# A minibinder against a DUF2147 domain-containing protein

The target was a DUF2147 domain-containing protein from Halieaceae.

Target sequence: MRKLVSILLLSTLAPTAPAASADGIWRTEANADNAFLEVTVGPCESDNSKTCGVITRALTEDGVADDYPHLGRVMIADMKDKGDGEYAGGRIWDPERDKEFKSTMVRSGNKLTVEGCVAFLCDGQTWTLVE

Starting binder sequence: NELKEKYIIEKLNALISKAIIKIGKSKKSFEEFDEMLKKEMKKVKKELKKKLKDKSDEEIEEIVEEFKEENQKKHRKEIREFFKKNFPDNFFFQ

All structures and effects on binding described here were computed, and none was tested experimentally.

## The helices around target V118 and L121

The first step combined F33->K in helix 2 with F67->L in helix 3, and predicted binding became much stronger. F33 had rested on target L121, whereas K33 made no lasting contact, nor did either residue at position 67. Elsewhere, binder F83 gained target L121 and C122, and binder F82 reached target V118. Helix 3 may have settled more snugly, but neither substitution could be credited alone. This variant became the parent, the base for further substitutions.

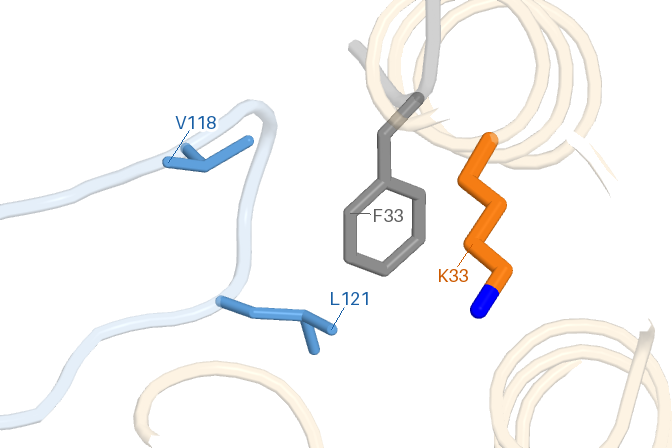
F33->K near target V118 and L121, with the old side chain gray, the new one orange and target residues blue. In every panel, a dashed line is a polar contact in that particular model; the text follows the consensus of the predictions, so the two can differ.

Pairing F30->M in helix 2 with F82->Y in helix 3 weakened the modelled interaction. M30 preserved the contact with target V118, but Y82 only grazed that valine, and binder I16 and L37 lost target F120. The parent was kept.

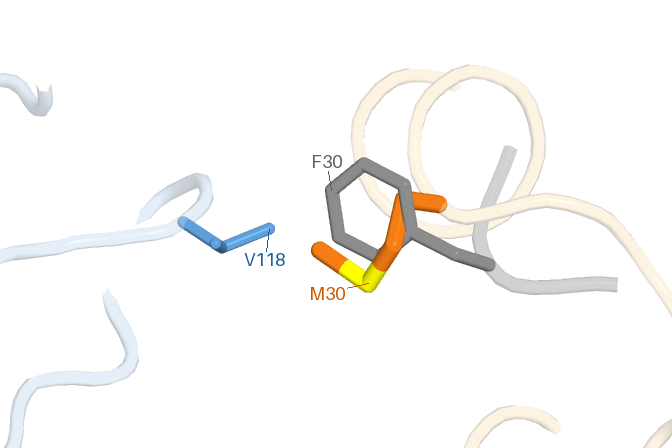
F30->M beside target V118.

With I20->L in helix 1 and F83->T in helix 3, the design was far less likely to bind, by the model. I20 had touched target F120 and L121, while F83 had covered target V118, L121, C122 and D123. The variant had no reliable placement, so lost hydrophobic packing was only a plausible explanation.

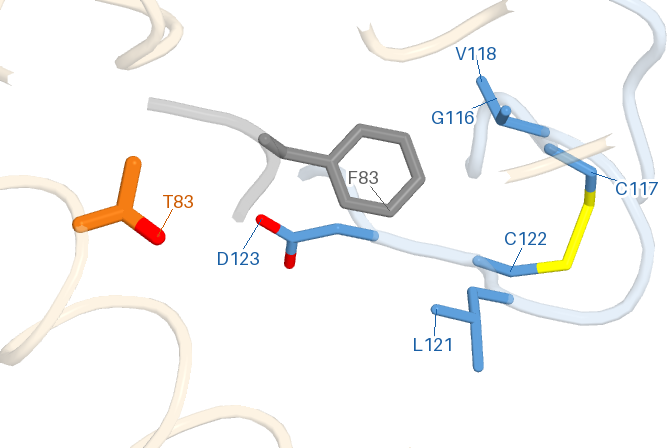
F83->T overlaid on the parent's pose, with target G116, C117, V118, L121, C122 and D123.

F82->Y together with F83->K was predicted to diminish binding sharply. Both phenylalanines had leaned on target V118, and no dependable complex emerged without them. Burying a lysine's charge on a largely nonpolar patch is generally costly, although the tyrosine could also have contributed.

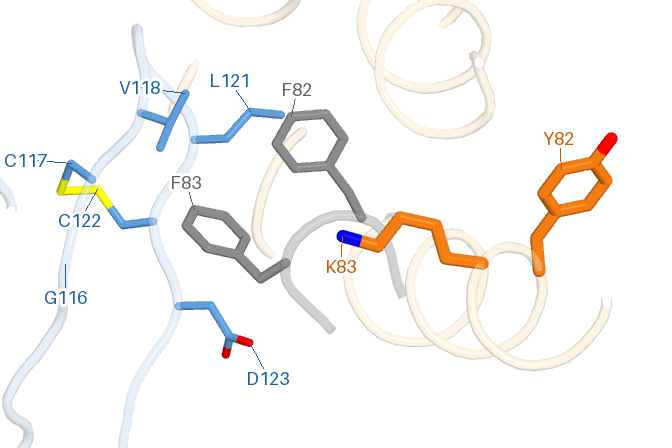
F83->K and F82->Y overlaid on the parent's pose, near target V118, L121, C122 and D123.

F82->Y alone made predicted binding much weaker. The ring's contact with target V118 became marginal and binder I16 lost target F120, although binder R76 gained a salt bridge to target E115. Tyrosine adds only a hydroxyl, which perhaps lacked room or a hydrogen-bond partner here. The parent retained F82.

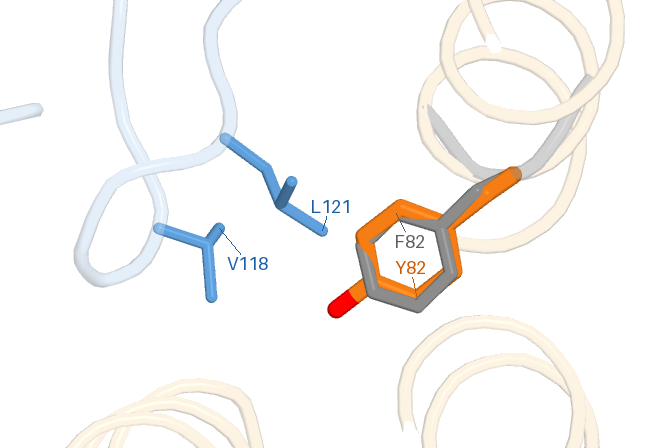
F82->Y beside target V118 and L121.

## The tail loop and helix 3

The modelled interaction got far weaker with M41->I in helix 2 and F93->H in the binder's C-terminal tail. I41 still touched target F120, as methionine had. F93 had lain across target F101, G116, D123 and G124, but H93 held no stable contact. Glycines leave backbone exposed for a flat ring to cover, and the smaller, more polar histidine probably suited that surface poorly.

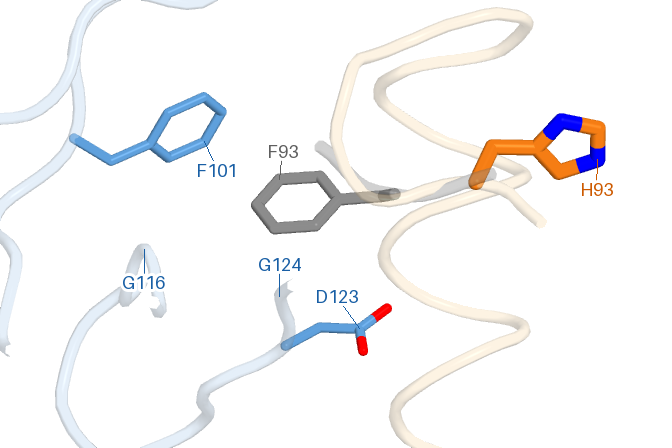
F93->H with target F101, G116, D123 and G124.

F93->L, tried by itself, was predicted to diminish binding greatly. The pose shifted, leaving leucine against target N31, A35, F36 and L37, and binder N90 lost its hydrogen bond to target D94. Hydrophobicity alone apparently could not hold the original site, which seemed to need phenylalanine's shape as well.

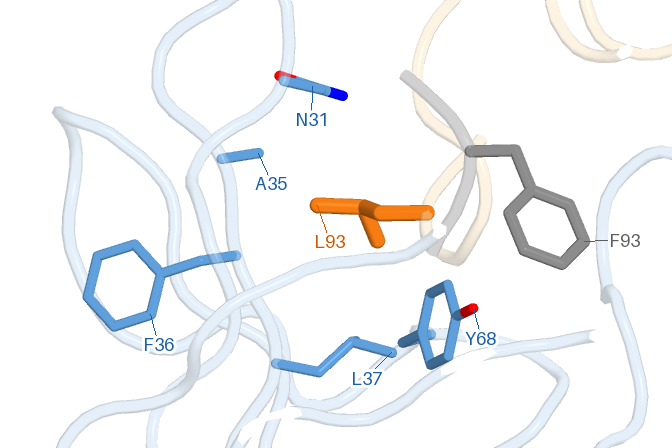
F93->L with the parent overlaid on the new pose, near target N31, A35, F36, L37 and Y68.

The single substitution F83->T left the design much less likely to bind, by the model. No trustworthy pose was obtained, so this change was disruptive even without the earlier I20->L. A short, branched threonine presumably could not span target V118, L121, C122 and D123 as the ring had.

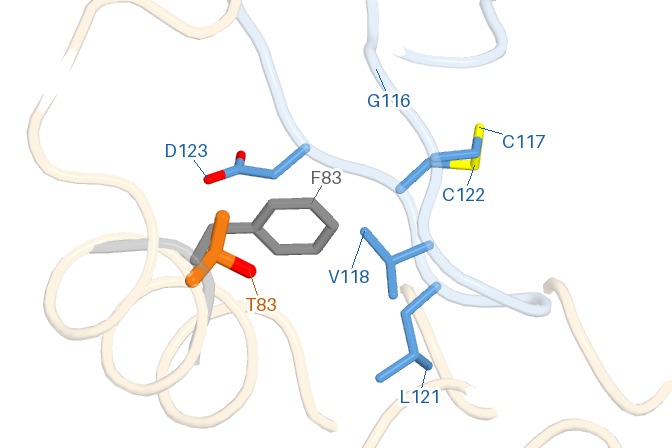
F83->T superimposed on the parent's pose, beside target V118, L121, C122 and D123.

Predicted binding fell steeply with I79->F in helix 3 and F87->Y in the tail. I79 had sat against target L121, and F87 against target K99, F101 and V118. Both substitutions added bulk, so crowding was possible, but the variant could not be placed with confidence and the cause stayed unresolved.

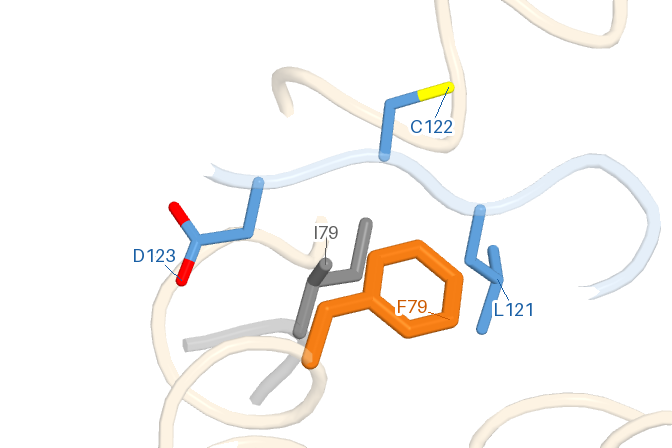
I79->F overlaid on the parent's pose, with target L121, C122 and D123.

Q72->K in helix 3 gave a weaker modelled interaction. Glutamine had touched target L121 and C122 and hydrogen-bonded to the latter's backbone. Lysine instead lay on target F120, which binder L37 no longer reached. Losing the backbone bond probably mattered, since such bonds demand a precise length and geometry. The parent kept Q72.

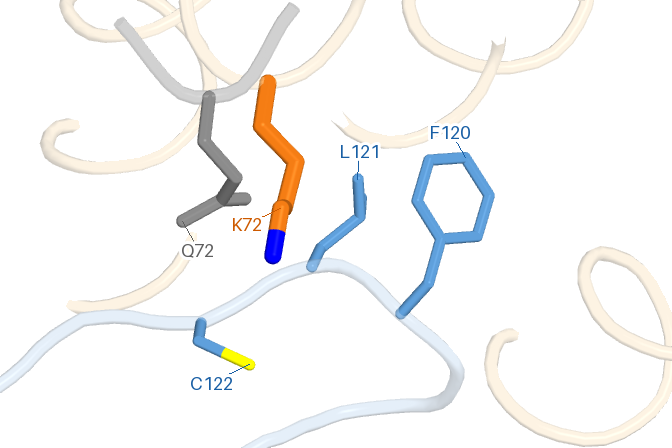
Q72->K near target F120, L121 and C122.

## Contacts along the target's strands and loops

Two tail substitutions, N90->F and F92->K, were predicted to diminish binding. N90 had hydrogen-bonded to target D94, and F92 had nestled against target M75, I92 and D94. In a shifted pose, F90 met target D94, F101 and G116 and made a backbone hydrogen bond to target Q125, while K92 moved to target A30, N31 and Q125. Binder F30 and F82 both lost target V118. The new contacts apparently did not repay those given up.

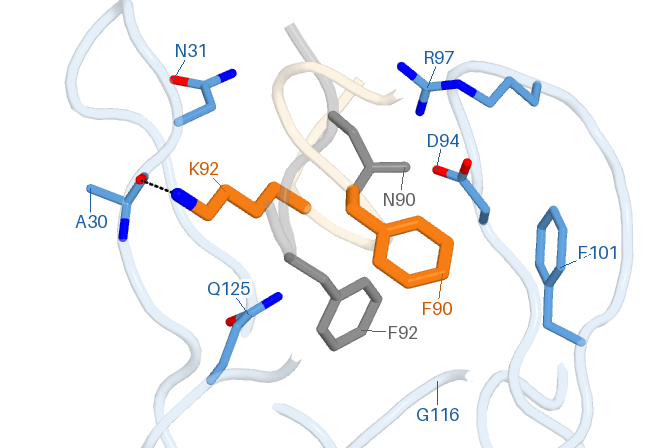
N90->F and F92->K with the parent overlaid on the new pose, near target A30, N31, D94, F101, G116 and Q125.

Combining Q72->R with F93->R made predicted binding far weaker. The pose moved, and R72 hydrogen-bonded to the backbone of target F120 in place of C122. R93 abandoned the patch around target F101 for a salt bridge with target E96. Exposed charge pairs compete with water, so this one may have been a poor exchange for ring packing, though the arginines were not tested separately.

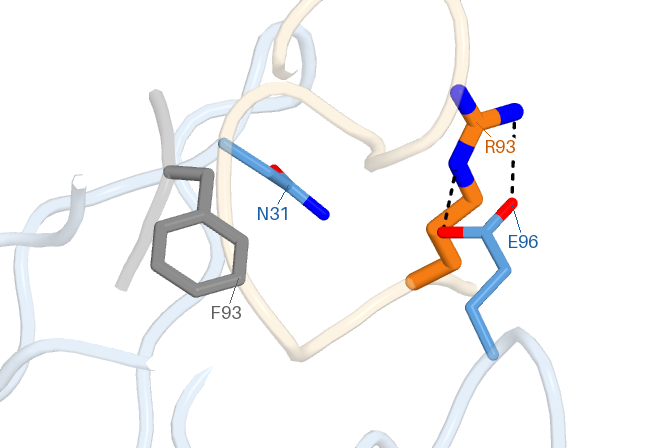
F93->R with the parent overlaid on the new pose, near target N31 and E96.

Back in helix 3, F83->M weakened the modelled interaction greatly. Methionine still touched target V118, L121, C122 and D123, so its contacts did not explain the drop. Nearby, binder F82 slid from target V118 to L121, and binder Q72 lost that leucine. Taken with the threonine and lysine variants, this suggested a need for a broad, rigid ring at position 83.

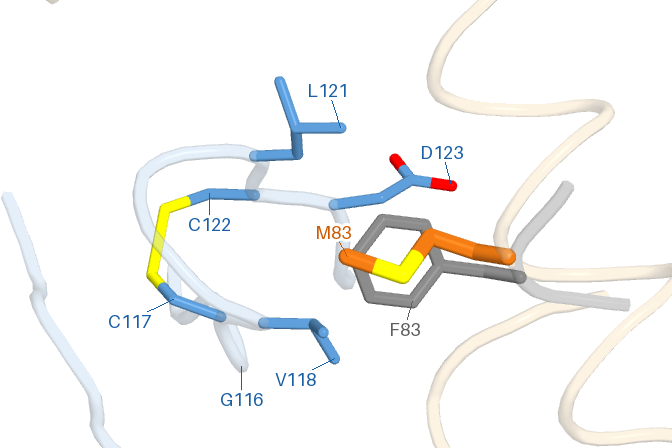
F83->M among target G116, C117, V118, L121, C122 and D123.

By the model, binding was much less likely after L37->F in helix 2 and F92->K in the tail. Binder F37 kept target F120 and L121 but lost A119, and K92 traded target M75, I92 and D94 for N31 as the pose shifted. Both K92 variants thus vacated a largely hydrophobic site, although neither isolated the lysine's effect.

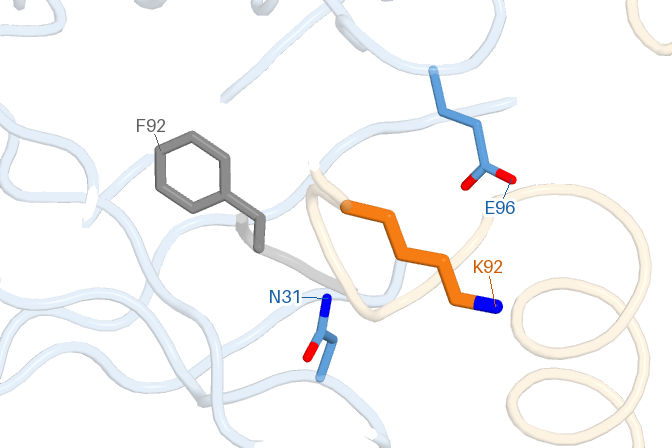
F92->K with the parent overlaid on the new pose, near target N31 and E96.

D34->F in helix 2, paired with F93->L, also gave much weaker predicted binding. F34 touched target F101 and V118 but could not replace aspartate's hydrogen bond to the backbone of target A119. The pose changed, and L93 again left the phenylalanine's site, landing on target L37. Because F93->L had been very costly alone, the share due to D34->F was unclear. The parent still carried only F33->K and F67->L.

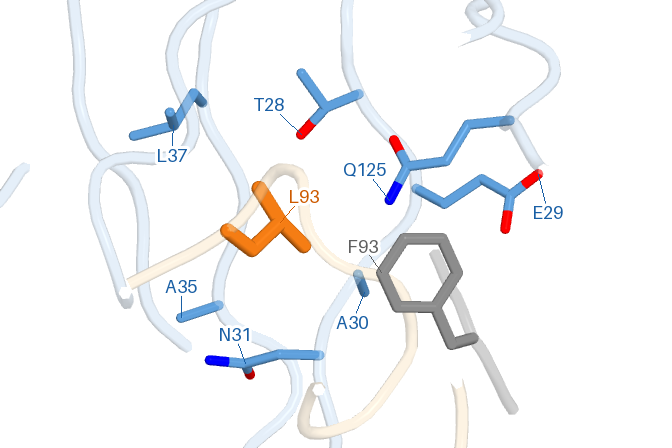
F93->L with the parent overlaid on the new pose, near target T28, N31, A35, L37 and Q125.

## Helices 1 and 2 beside target V118 to L121

F30->M on its own was predicted to boost binding. Like phenylalanine, methionine rested on target V118, and the only addition was a normally unfavorable approach of binder K38 to target K102. The contacts therefore offered no clear explanation, though a flexible side chain may have fitted more easily. The result pointed to F82->Y as the liability in their earlier pairing, and this variant became the parent.

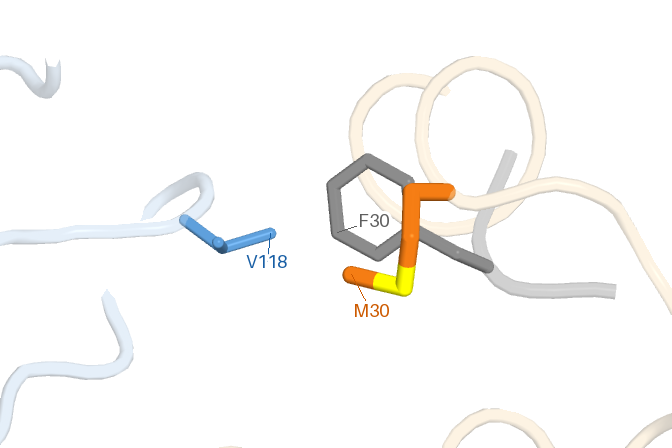
F30->M next to target V118.

Adding G24->L in helix 1 and M41->I in helix 2 strengthened the modelled interaction. Glycine had made no lasting contact, whereas L24 reached target L121. I41 kept target F120, and binder D34 lost its contact with target V118. Leucine may have extended the hydrophobic cover and steadied the helix, but the two substitutions were not separated. Both were carried forward, and the result suggested that F93->H had caused the earlier loss alongside M41->I.

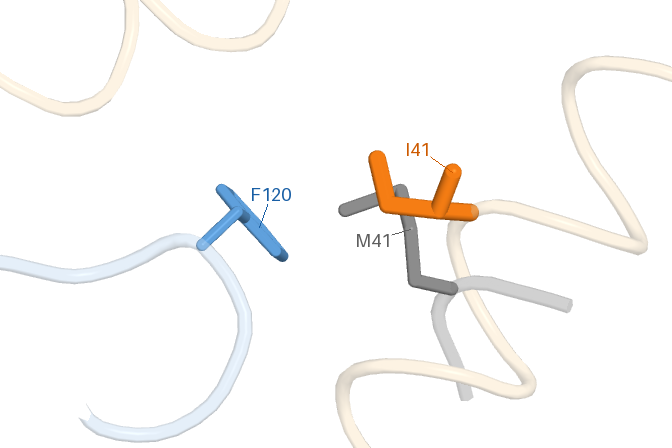
M41->I beside target F120.

## The interface as a whole

The best design overall carried G24->L, F30->M, F33->K, M41->I and F67->L. Its interface was modelled with confidence, and its predicted binding was far stronger than that of the starting design.

Final binder sequence: NELKEKYIIEKLNALISKAIIKILKSKKSMEEKDEMLKKEIKKVKKELKKKLKDKSDEEIEEIVEELKEENQKKHRKEIREFFKKNFPDNFFFQ

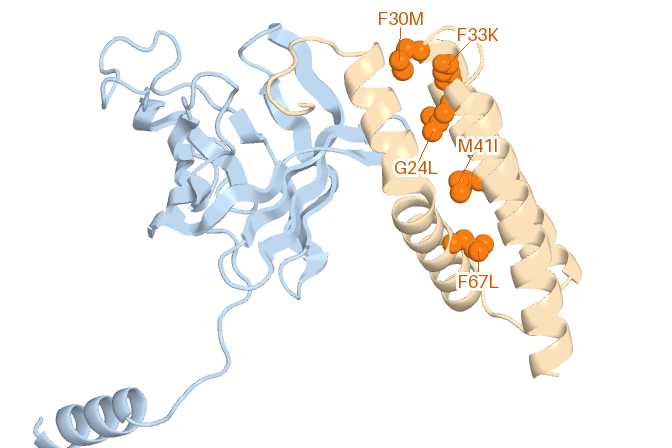
The final complex, with the target pale blue, the binder pale orange and side chains that differ from the start as orange spheres.

The predictions favored a hydrophobic cradle around target V118 to L121, built from binder I20, L24, M30, L37, I41 and I79. They preferred phenylalanine at binder positions 82, 83 and 93, where single substitutions gave the clearest evidence. Binder F87, F91 and F92 spread further aromatic packing along the target, though their individual importance was not established.

The favored designs also kept specific polar contacts. Binder D34 bonded to the backbone of target A119, binder Q72 and R76 to that of target C122, and binder N90 to target D94. Binder R76 paired with target E115 and D123, and binder R80 with the latter.

The predictions argued against tyrosine at binder position 82, lysine at 72, and smaller, flexible or charged replacements at 83 and 93. They also disfavored every tail variant that shifted the pose, even when it formed new contacts.